# Mutations in a minibinder designed against a pentatricopeptide repeat-containing protein

The target was a pentatricopeptide repeat-containing protein from fabids, or possibly one domain of it.

Target sequence: MKSVYDLEPNIKHYGCMIDLLGRAGQLEEAEELVRSMPMRADIVIWGTLLAACRTHGNVEIGERAARSLAALEPSHGGSRVLLSNIYADAGRWEDVSVVRRVMQSQKTNRMPGCSGFVR

Starting minibinder: MSEEEREEILRRLREILERTVAKARERRLRSGDADLARIFARGIREGLRYLRRTLGEEDWERFGNAFMTVMVKALREALRELAREEEEEEEEEQ

Here is the predicted structure of the unmutated complex.
Amino acid sequence: MKSVYDLEPNIKHYGCMIDLLGRAGQLEEAEELVRSMPMRADIVIWGTLLAACRTHGNVEIGERAARSLAALEPSHGGSRVLLSNIYADAGRWEDVSVVRRVMQSQKTNRMPGCSGFVR
Amino acid sequence: MSEEEREEILRRLREILERTVAKARERRLRSGDADLARIFARGIREGLRYLRRTLGEEDWERFGNAFMTVMVKALREALRELAREEEEEEEEEQ
């Protein structure tokens, strides 16, 4: 076995695995991998996990992913929209109300689309 | 890091890779993309945990990233083999 490895950006490899696990609904495995990474996960990785949580209805992991994303980029409105949608899909209307109040407190920003998560 | 230490680390990572590949081949009787992804994710985390316990912060990142590259390539190959087998089965059913 050759020990020569291609020198590609390694965060893209982690992102690929997170996307694959997330699309397959293996959200606990995906979150554990993100937290095991030897470098800080970026907005794309947390956003990928958050989008998968919306698709599969996983509120608990979605909340953690949204908090991590907000810690990296506090003004990122897309994470709040997606979290609000996760709560709404689950019928947790008090939680929707809390998220909407945070979004309204950022009155100088338009509600950005979640375009970073569509891809 | 001494050459002996480096060789032992690479040996341990190779063992993890080989066990992961063997488990993936064993599960092909019941396999799907989700099962392969889970098997490799667990192997990746095992290797990363070993490296974190064994190496300083800078070294474990470097070795972890190299290990991840090898594991992703092995997963891609396993997925290609699965797709090939599915095509052959569909053709035989016709």

All structures and outcomes described here were predicted computationally, and none was tested by experiment.

## V72D

V72D left predicted affinity essentially unchanged, and the starting design remained the parent. Val72, in the binder's third helix, had packed against target His13. Aspartate kept that contact and added a hydrogen bond to the histidine, while binder Ile44 lost contact with target Met17. The new bond may only have repaid the cost of partly burying a charge.

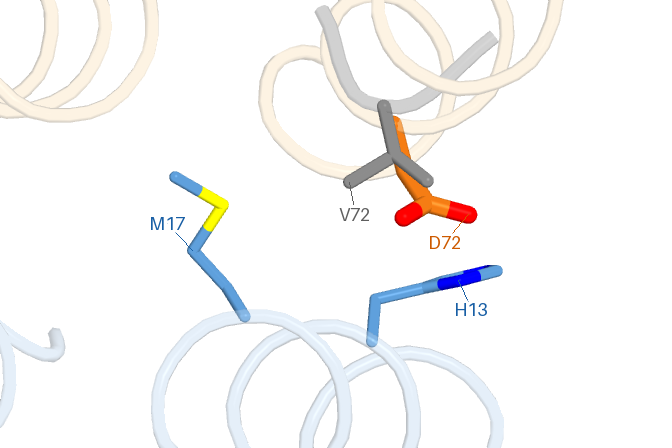
V72D beside target His13 and Met17, with the old side chain in gray, the new one in orange and target residues in blue. The close-ups each come from a single predicted structure, whose polar contacts are dashed; some don't hold up in repeat predictions, and the text doesn't count them.

## L48M/W60F/V70F

L48M/W60F/V70F was a far poorer predicted binder and was discarded. In the parent, Leu48 of the second helix lay against target Ser36, and Trp60 of the third covered target Met37 and Pro38; Val70 had no consistent partner on the target. The candidate could not be placed reliably, and the loss could not be assigned to any one mutation.

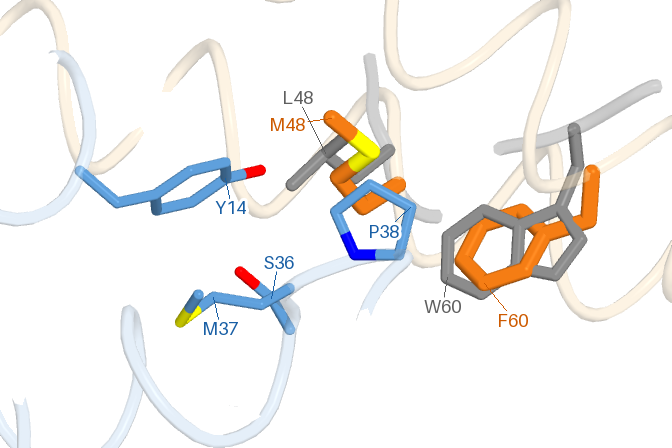
L48M and W60F with target Tyr14, Ser36, Met37 and Pro38.

## R76E

The R76E candidate ranked level with the parent and was not kept. Arg76, in the binder's third helix, had only grazed target His13, and glutamate made no lasting contact. The position was probably too peripheral for its charge to matter.

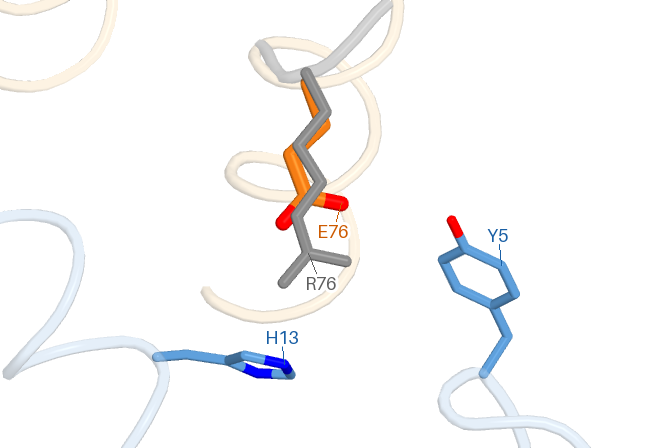
R76E with target Tyr5 and His13.

## R38N

R38N was predicted to weaken binding severely and was rejected. Arg38, in the binder's second helix, had packed against target Glu29, whereas the mutant had no well-defined binding mode. Asparagine is shorter and neutral, so it presumably lacked the reach or the positive charge that suited this acidic neighbor.

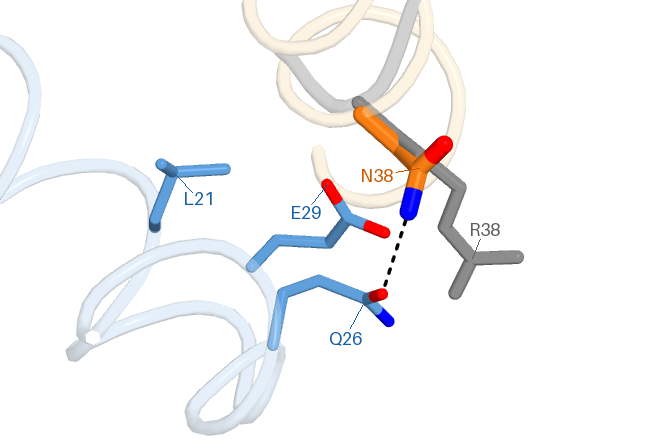
R38N with target Leu21, Gln26 and Glu29.

## A37V/T69A/V72L

Predicted affinity was higher for A37V/T69A/V72L, which became the parent. In the binder's second helix, Val37 met the same target residues as alanine had, Leu20 and Leu21, with more nonpolar surface. In the third, Leu72 kept the contact with target His13 and also reached Cys16. Thr69 had brushed target Asn10 and His13, and Ala69 brushed only the latter.

Elsewhere, binder Glu61 gained contact with target Met39, and binder Asn65 formed a hydrogen bond to target Tyr14. Fuller hydrophobic packing was a plausible source of the gain, but the mutations were not tested separately.

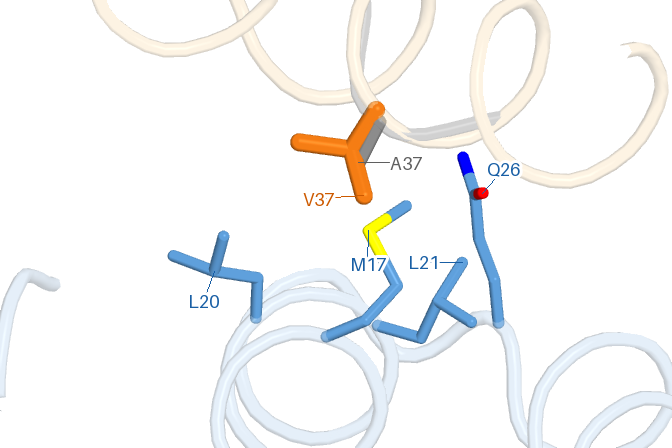
A37V with target Met17, Leu20, Leu21 and Gln26.

## N65D

N65D was predicted to destabilize the complex greatly and was dropped. Asn65, in the parent's third helix, rested on target Pro9 and hydrogen-bonded to both its backbone and target Tyr14. The mutant's position on the target was uncertain. Aspartate has nearly the same shape but is charged and cannot donate a hydrogen bond to a backbone carbonyl, which suggested that the neutral amide mattered.

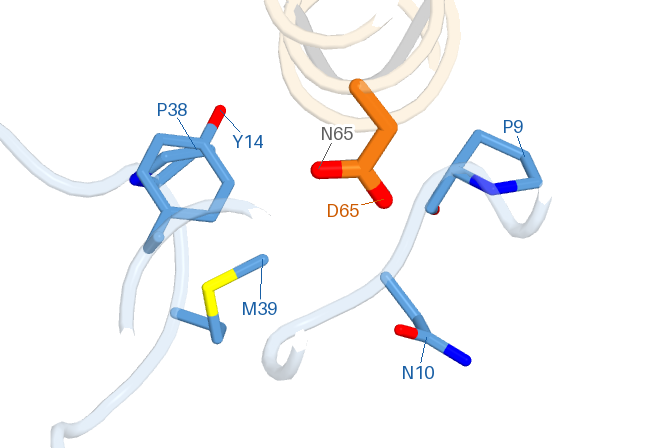
N65D, overlaid on the parent's pose, with target Pro9, Asn10, Tyr14, Pro38 and Met39.

## N65F

N65F also ranked far below the parent, which was retained. No dependable complex was obtained. A phenyl ring could replace neither the hydrogen bond to target Pro9 nor that to Tyr14, and it may have been too bulky. Together with N65D, this pointed to a need for a compact, neutral, polar side chain.

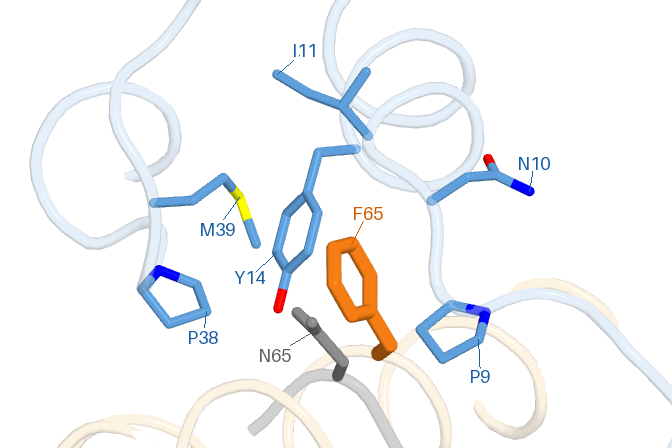
N65F with target Pro9, Asn10, Ile11, Tyr14, Pro38 and Met39.

## I44N

Predicted affinity was much lower with I44N, and the mutation was not kept. Ile44, in the binder's second helix, had packed against target Met17; with asparagine, the binder could not be docked convincingly. A polar amide was probably a poor substitute for a branched hydrocarbon on this nonpolar surface.

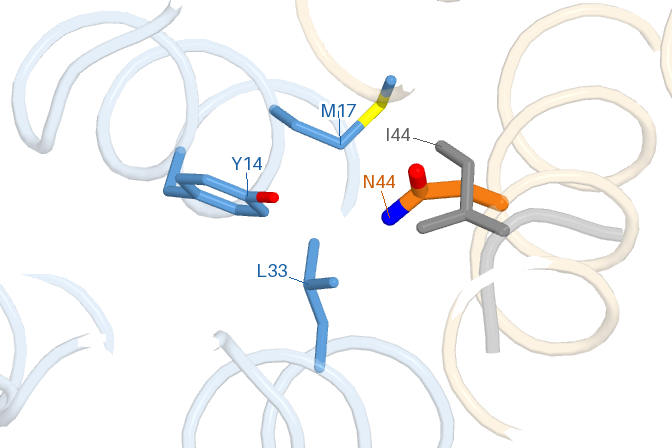
I44N with target Tyr14, Met17 and Leu33.

## W60A

W60A produced a much poorer predicted binder and was set aside. The indole of binder Trp60 had lain across Met37 and Pro38 in a target loop, and the mutant lacked a reliable pose. Aromatic rings pack well against proline and methionine, and a methyl group likely left this patch uncovered.

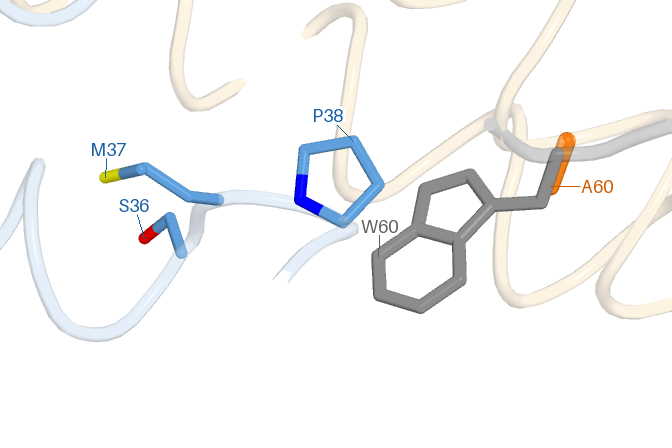
W60A, overlaid on the parent's pose, with target Ser36, Met37 and Pro38.

## W60A/N65F/M68V

W60A/N65F/M68V ranked far lower, leaving the parent in place. Besides removing the Trp60 packing and Asn65 hydrogen bonds, it shortened binder Met68, which had spanned target His13, Tyr14 and Met17. The resulting arrangement was uncertain. Because W60A and N65F had each caused a large predicted loss alone, the effect of M68V remained unknown.

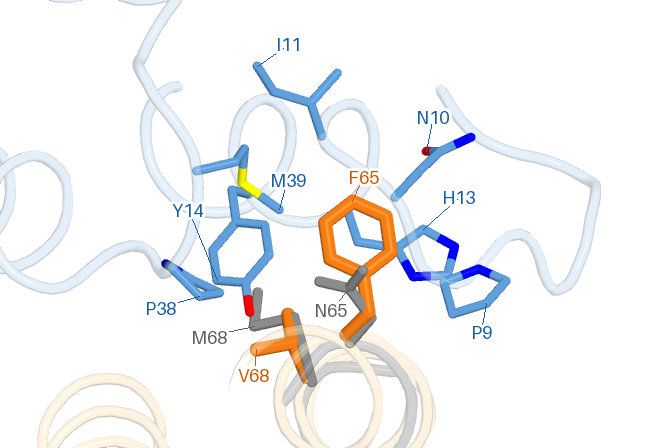
N65F and M68V, overlaid on the parent's pose, with target Pro9, Asn10, Ile11, His13, Tyr14, Pro38 and Met39.

## L48N

L48N was predicted to strengthen binding and was carried forward. Binder Leu48 had simply packed against target Ser36. Asparagine preserved that contact and hydrogen-bonded to target Tyr14 and to both the side chain and backbone of Ser36. An amide, able to donate and accept, appeared to suit these polar groups better than a hydrocarbon.

The surrounding contacts shifted too. Binder Ile44 gained target Tyr14 and Leu33, and binder Asn65 hydrogen-bonded to target Asn10. Binder Glu61 drew back from target Pro38 and Met39, and the backbone of binder Gly64 lost its hydrogen bond to target Tyr14.

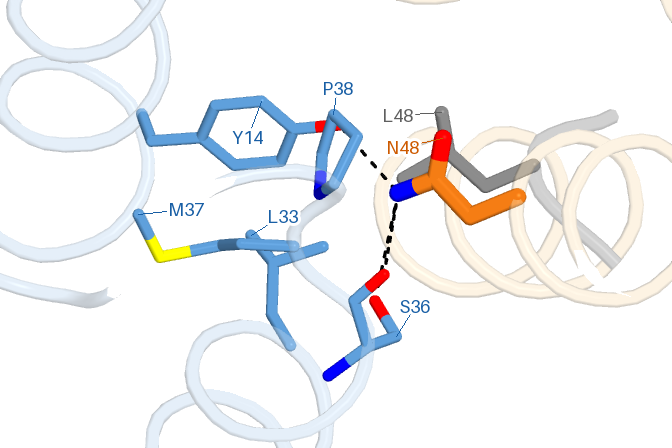
L48N with target Tyr14, Leu33, Ser36, Met37 and Pro38.

## M68F

M68F made no appreciable difference to predicted affinity and was not adopted. Phenylalanine in the binder's third helix touched the same target residues as methionine: Asn10, His13, Tyr14 and Met17. Binder Arg76 gained a hydrogen bond to target His13, while binder Asn65 lost its bond to target Asn10 and binder Ala41 left target Leu21. Either large nonpolar side chain seemed able to fill the site.

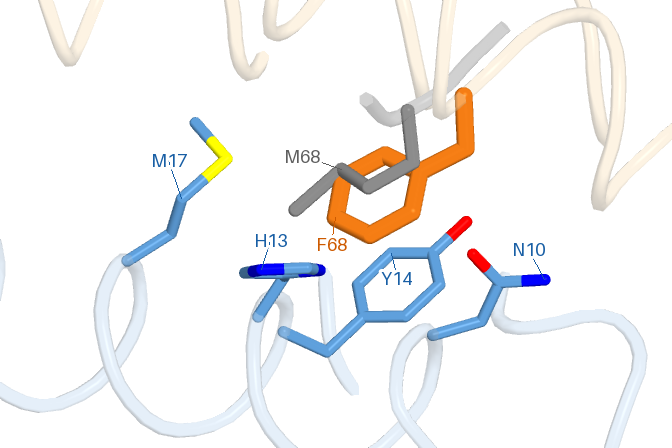
M68F with target Asn10, His13, Tyr14 and Met17.

## R45H

With R45H the complex was predicted to be far less stable, so the parent stood. Arg45, in the binder's second helix, had formed salt bridges with target Glu29 and Glu32 and packed against Glu32, Leu33 and Ser36. The mutant could not be positioned with confidence. A rigid, polar and mostly neutral imidazole probably reproduced neither arginine's ion pairing nor its aliphatic packing.

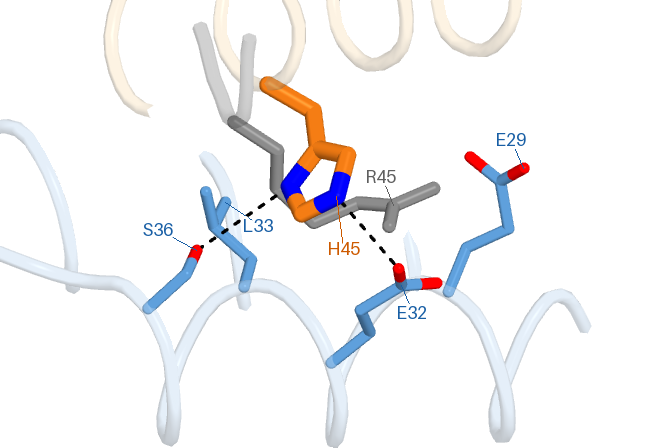
R45H with target Glu29, Glu32, Leu33 and Ser36.

## A34Y

A34Y ranked lower than the parent and was rejected. The backbone of Ala34, in the binder's second helix, had hydrogen-bonded to Gln26 in a target loop. Tyrosine packed against target Ala24 instead, and the bond disappeared. The large ring may have prevented the close approach that the backbone needed.

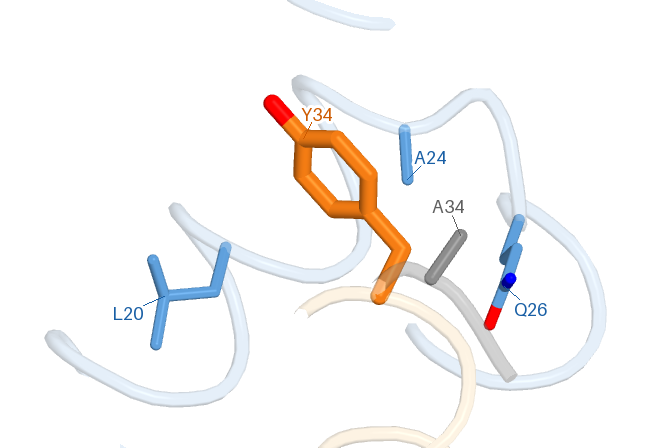
A34Y with target Leu20, Ala24 and Gln26.

## E61P

E61P was neither a better nor a poorer predicted binder and was not retained. Glu61, in the binder's third helix, had only skimmed target Pro38 and Met39, whereas proline packed against Pro38. That gain may have been offset, since binder Asn48 lost packing and a hydrogen bond with target Ser36, and binder Asn65 lost its bond to target Asn10.

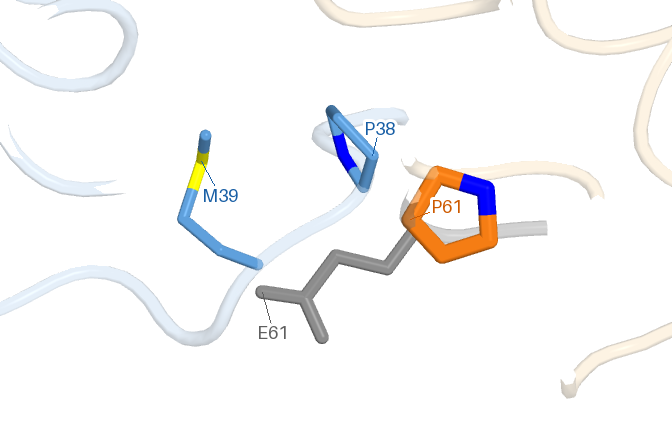
E61P with target Pro38 and Met39.

## A69K

Predicted affinity was lower for A69K, which was discarded. Lysine packed against target His13, which binder Ala69 had scarcely reached, but binder Asn65, one helical turn away, lost its hydrogen bond to target Asn10. M68F and E61P had lost that bond without penalty, so the contacts did not fully explain the result. A long, charged side chain may have fitted poorly beside the histidine.

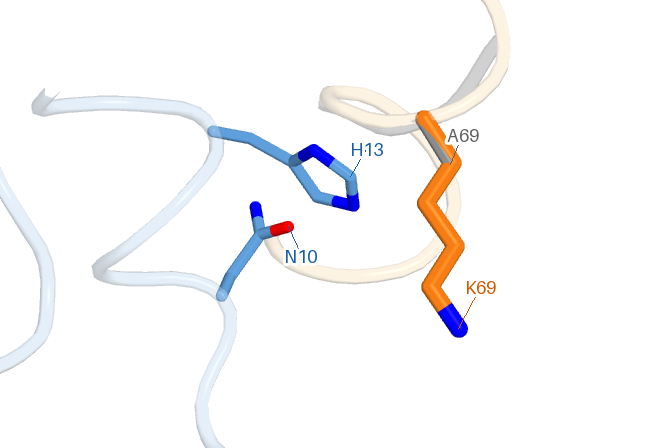
A69K with target Asn10 and His13.

## I44M/R52Q/W60Q

I44M/R52Q/W60Q was predicted to weaken binding sharply and was not pursued. In the parent, Ile44 packed against target Tyr14, Met17 and Leu33, Arg52 lightly touched target Arg35, and Trp60 covered target Met37 and Pro38. No trustworthy pose emerged for the candidate. Loss of the indole was a likely contributor, given W60A, although none of these mutations was examined alone.

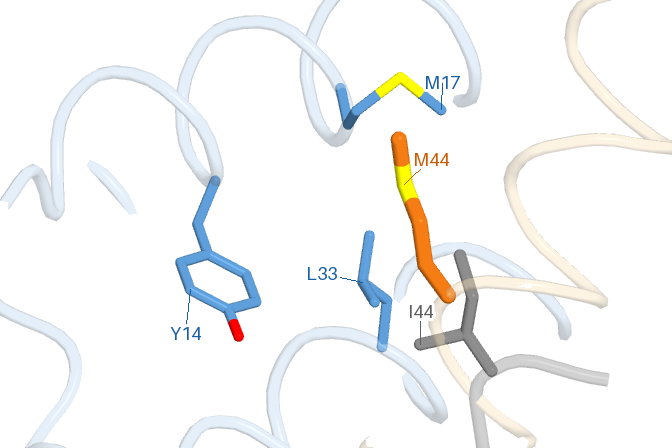
I44M with target Tyr14, Met17 and Leu33.

## R45I

R45I was predicted to stabilize the complex and gave the new parent. Isoleucine gave up the salt bridges to target Glu29 and Glu32 and the contact with Ser36, but still packed against Glu32 and Leu33. Binder Arg49, a turn farther along the helix, took over the pairing with target Glu32. Binder Glu61 regained target Pro38, while binder Ile44 lost target Tyr14, and binder Asn65 and Met68 lost a hydrogen bond and packing, respectively, with target Asn10.

Position 45 therefore did not require a charge. The contrast with R45H suggested that aliphatic packing on target Leu33 mattered more, with a neighbor available to pair with the glutamate.

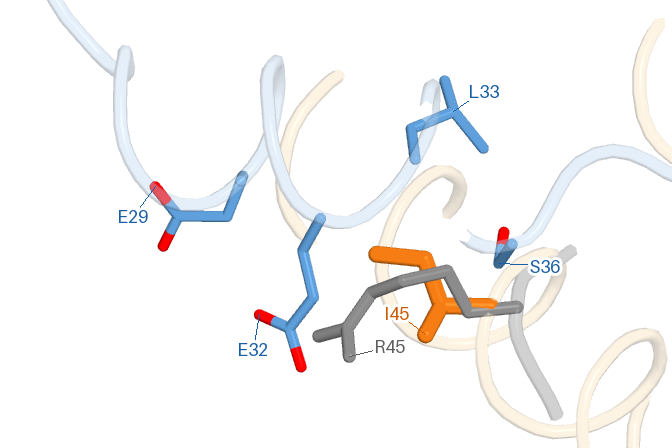
R45I with target Glu29, Glu32, Leu33 and Ser36.

## R38E

The R38E candidate ranked far lower and was rejected. Like binder Arg38, glutamate packed against target Gln26 and Glu29. It even added a hydrogen bond to Gln26, and binder Ile45 gained contact with target Ser36. However, its carboxylate sat close to that of Glu29, and repulsion probably outweighed these gains. The similar loss with neutral R38N implied that arginine also contributed something favorable of its own.

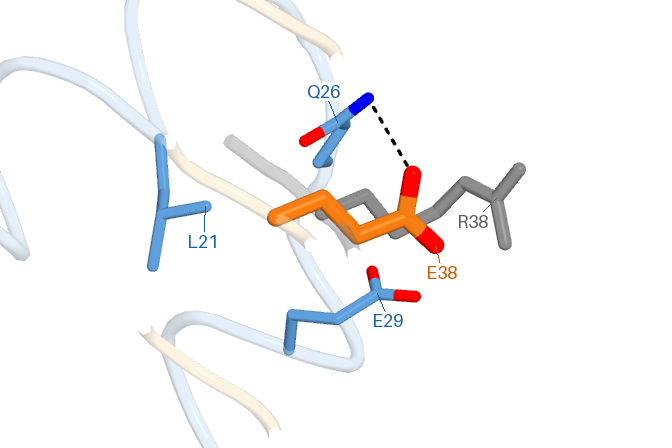
R38E with target Leu21, Gln26 and Glu29.

## Final design and features favored by the target

The best design carried A37V/R45I/L48N/T69A/V72L. It was a far better predicted binder than the starting design, and its interface was modelled with confidence.

Final minibinder: MSEEEREEILRRLREILERTVAKARERRLRSGDADLVRIFARGIIEGNRYLRRTLGEEDWERFGNAFMAVMLKALREALRELAREEEEEEEEEQ

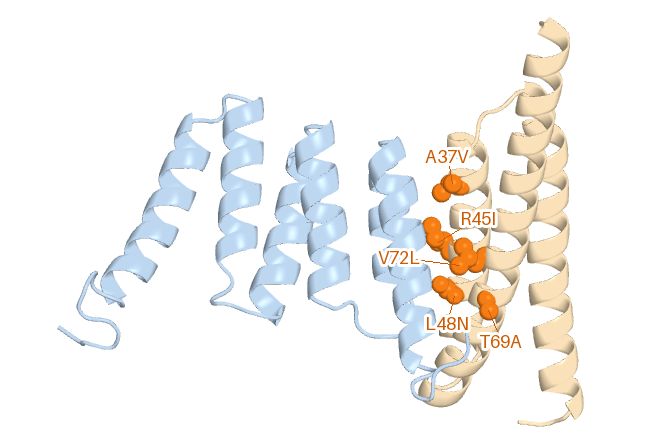
The final complex, with the target in pale blue, the binder in pale orange and side chains that differ from the start as orange spheres.

The predictions favored a largely nonpolar interface carried by the binder's second and third helices. In the second, Val37 and Ala41 met target Leu20 or Leu21, and Ile44 and Ile45 met target Leu33. In the third, Met68, Leu72 and Leu75 covered the target surface around His13, Tyr14 and Met17, while the large ring of Trp60 lay over target Met37 and Pro38. Binder position 68 accepted phenylalanine equally well, and positions 61, 72 and 76 also tolerated substitution.

Polar side chains were favored where they had suitable partners: binder Asn48 at target Tyr14 and Ser36, and binder Asn65 near target Asn10. Binder Arg38 and Arg42 faced target Glu29, and binder Arg49 paired with target Glu32. Alanine was preferred at binder position 34, whose backbone bonded to target Gln26, and sufficed at position 69.

The predictions argued against replacing binder Arg38 with a shorter neutral or acidic residue, placing asparagine at 44 or histidine at 45, truncating Trp60, exchanging Asn65 for an acid or an aromatic ring, and adding bulk at 34 or lysine at 69.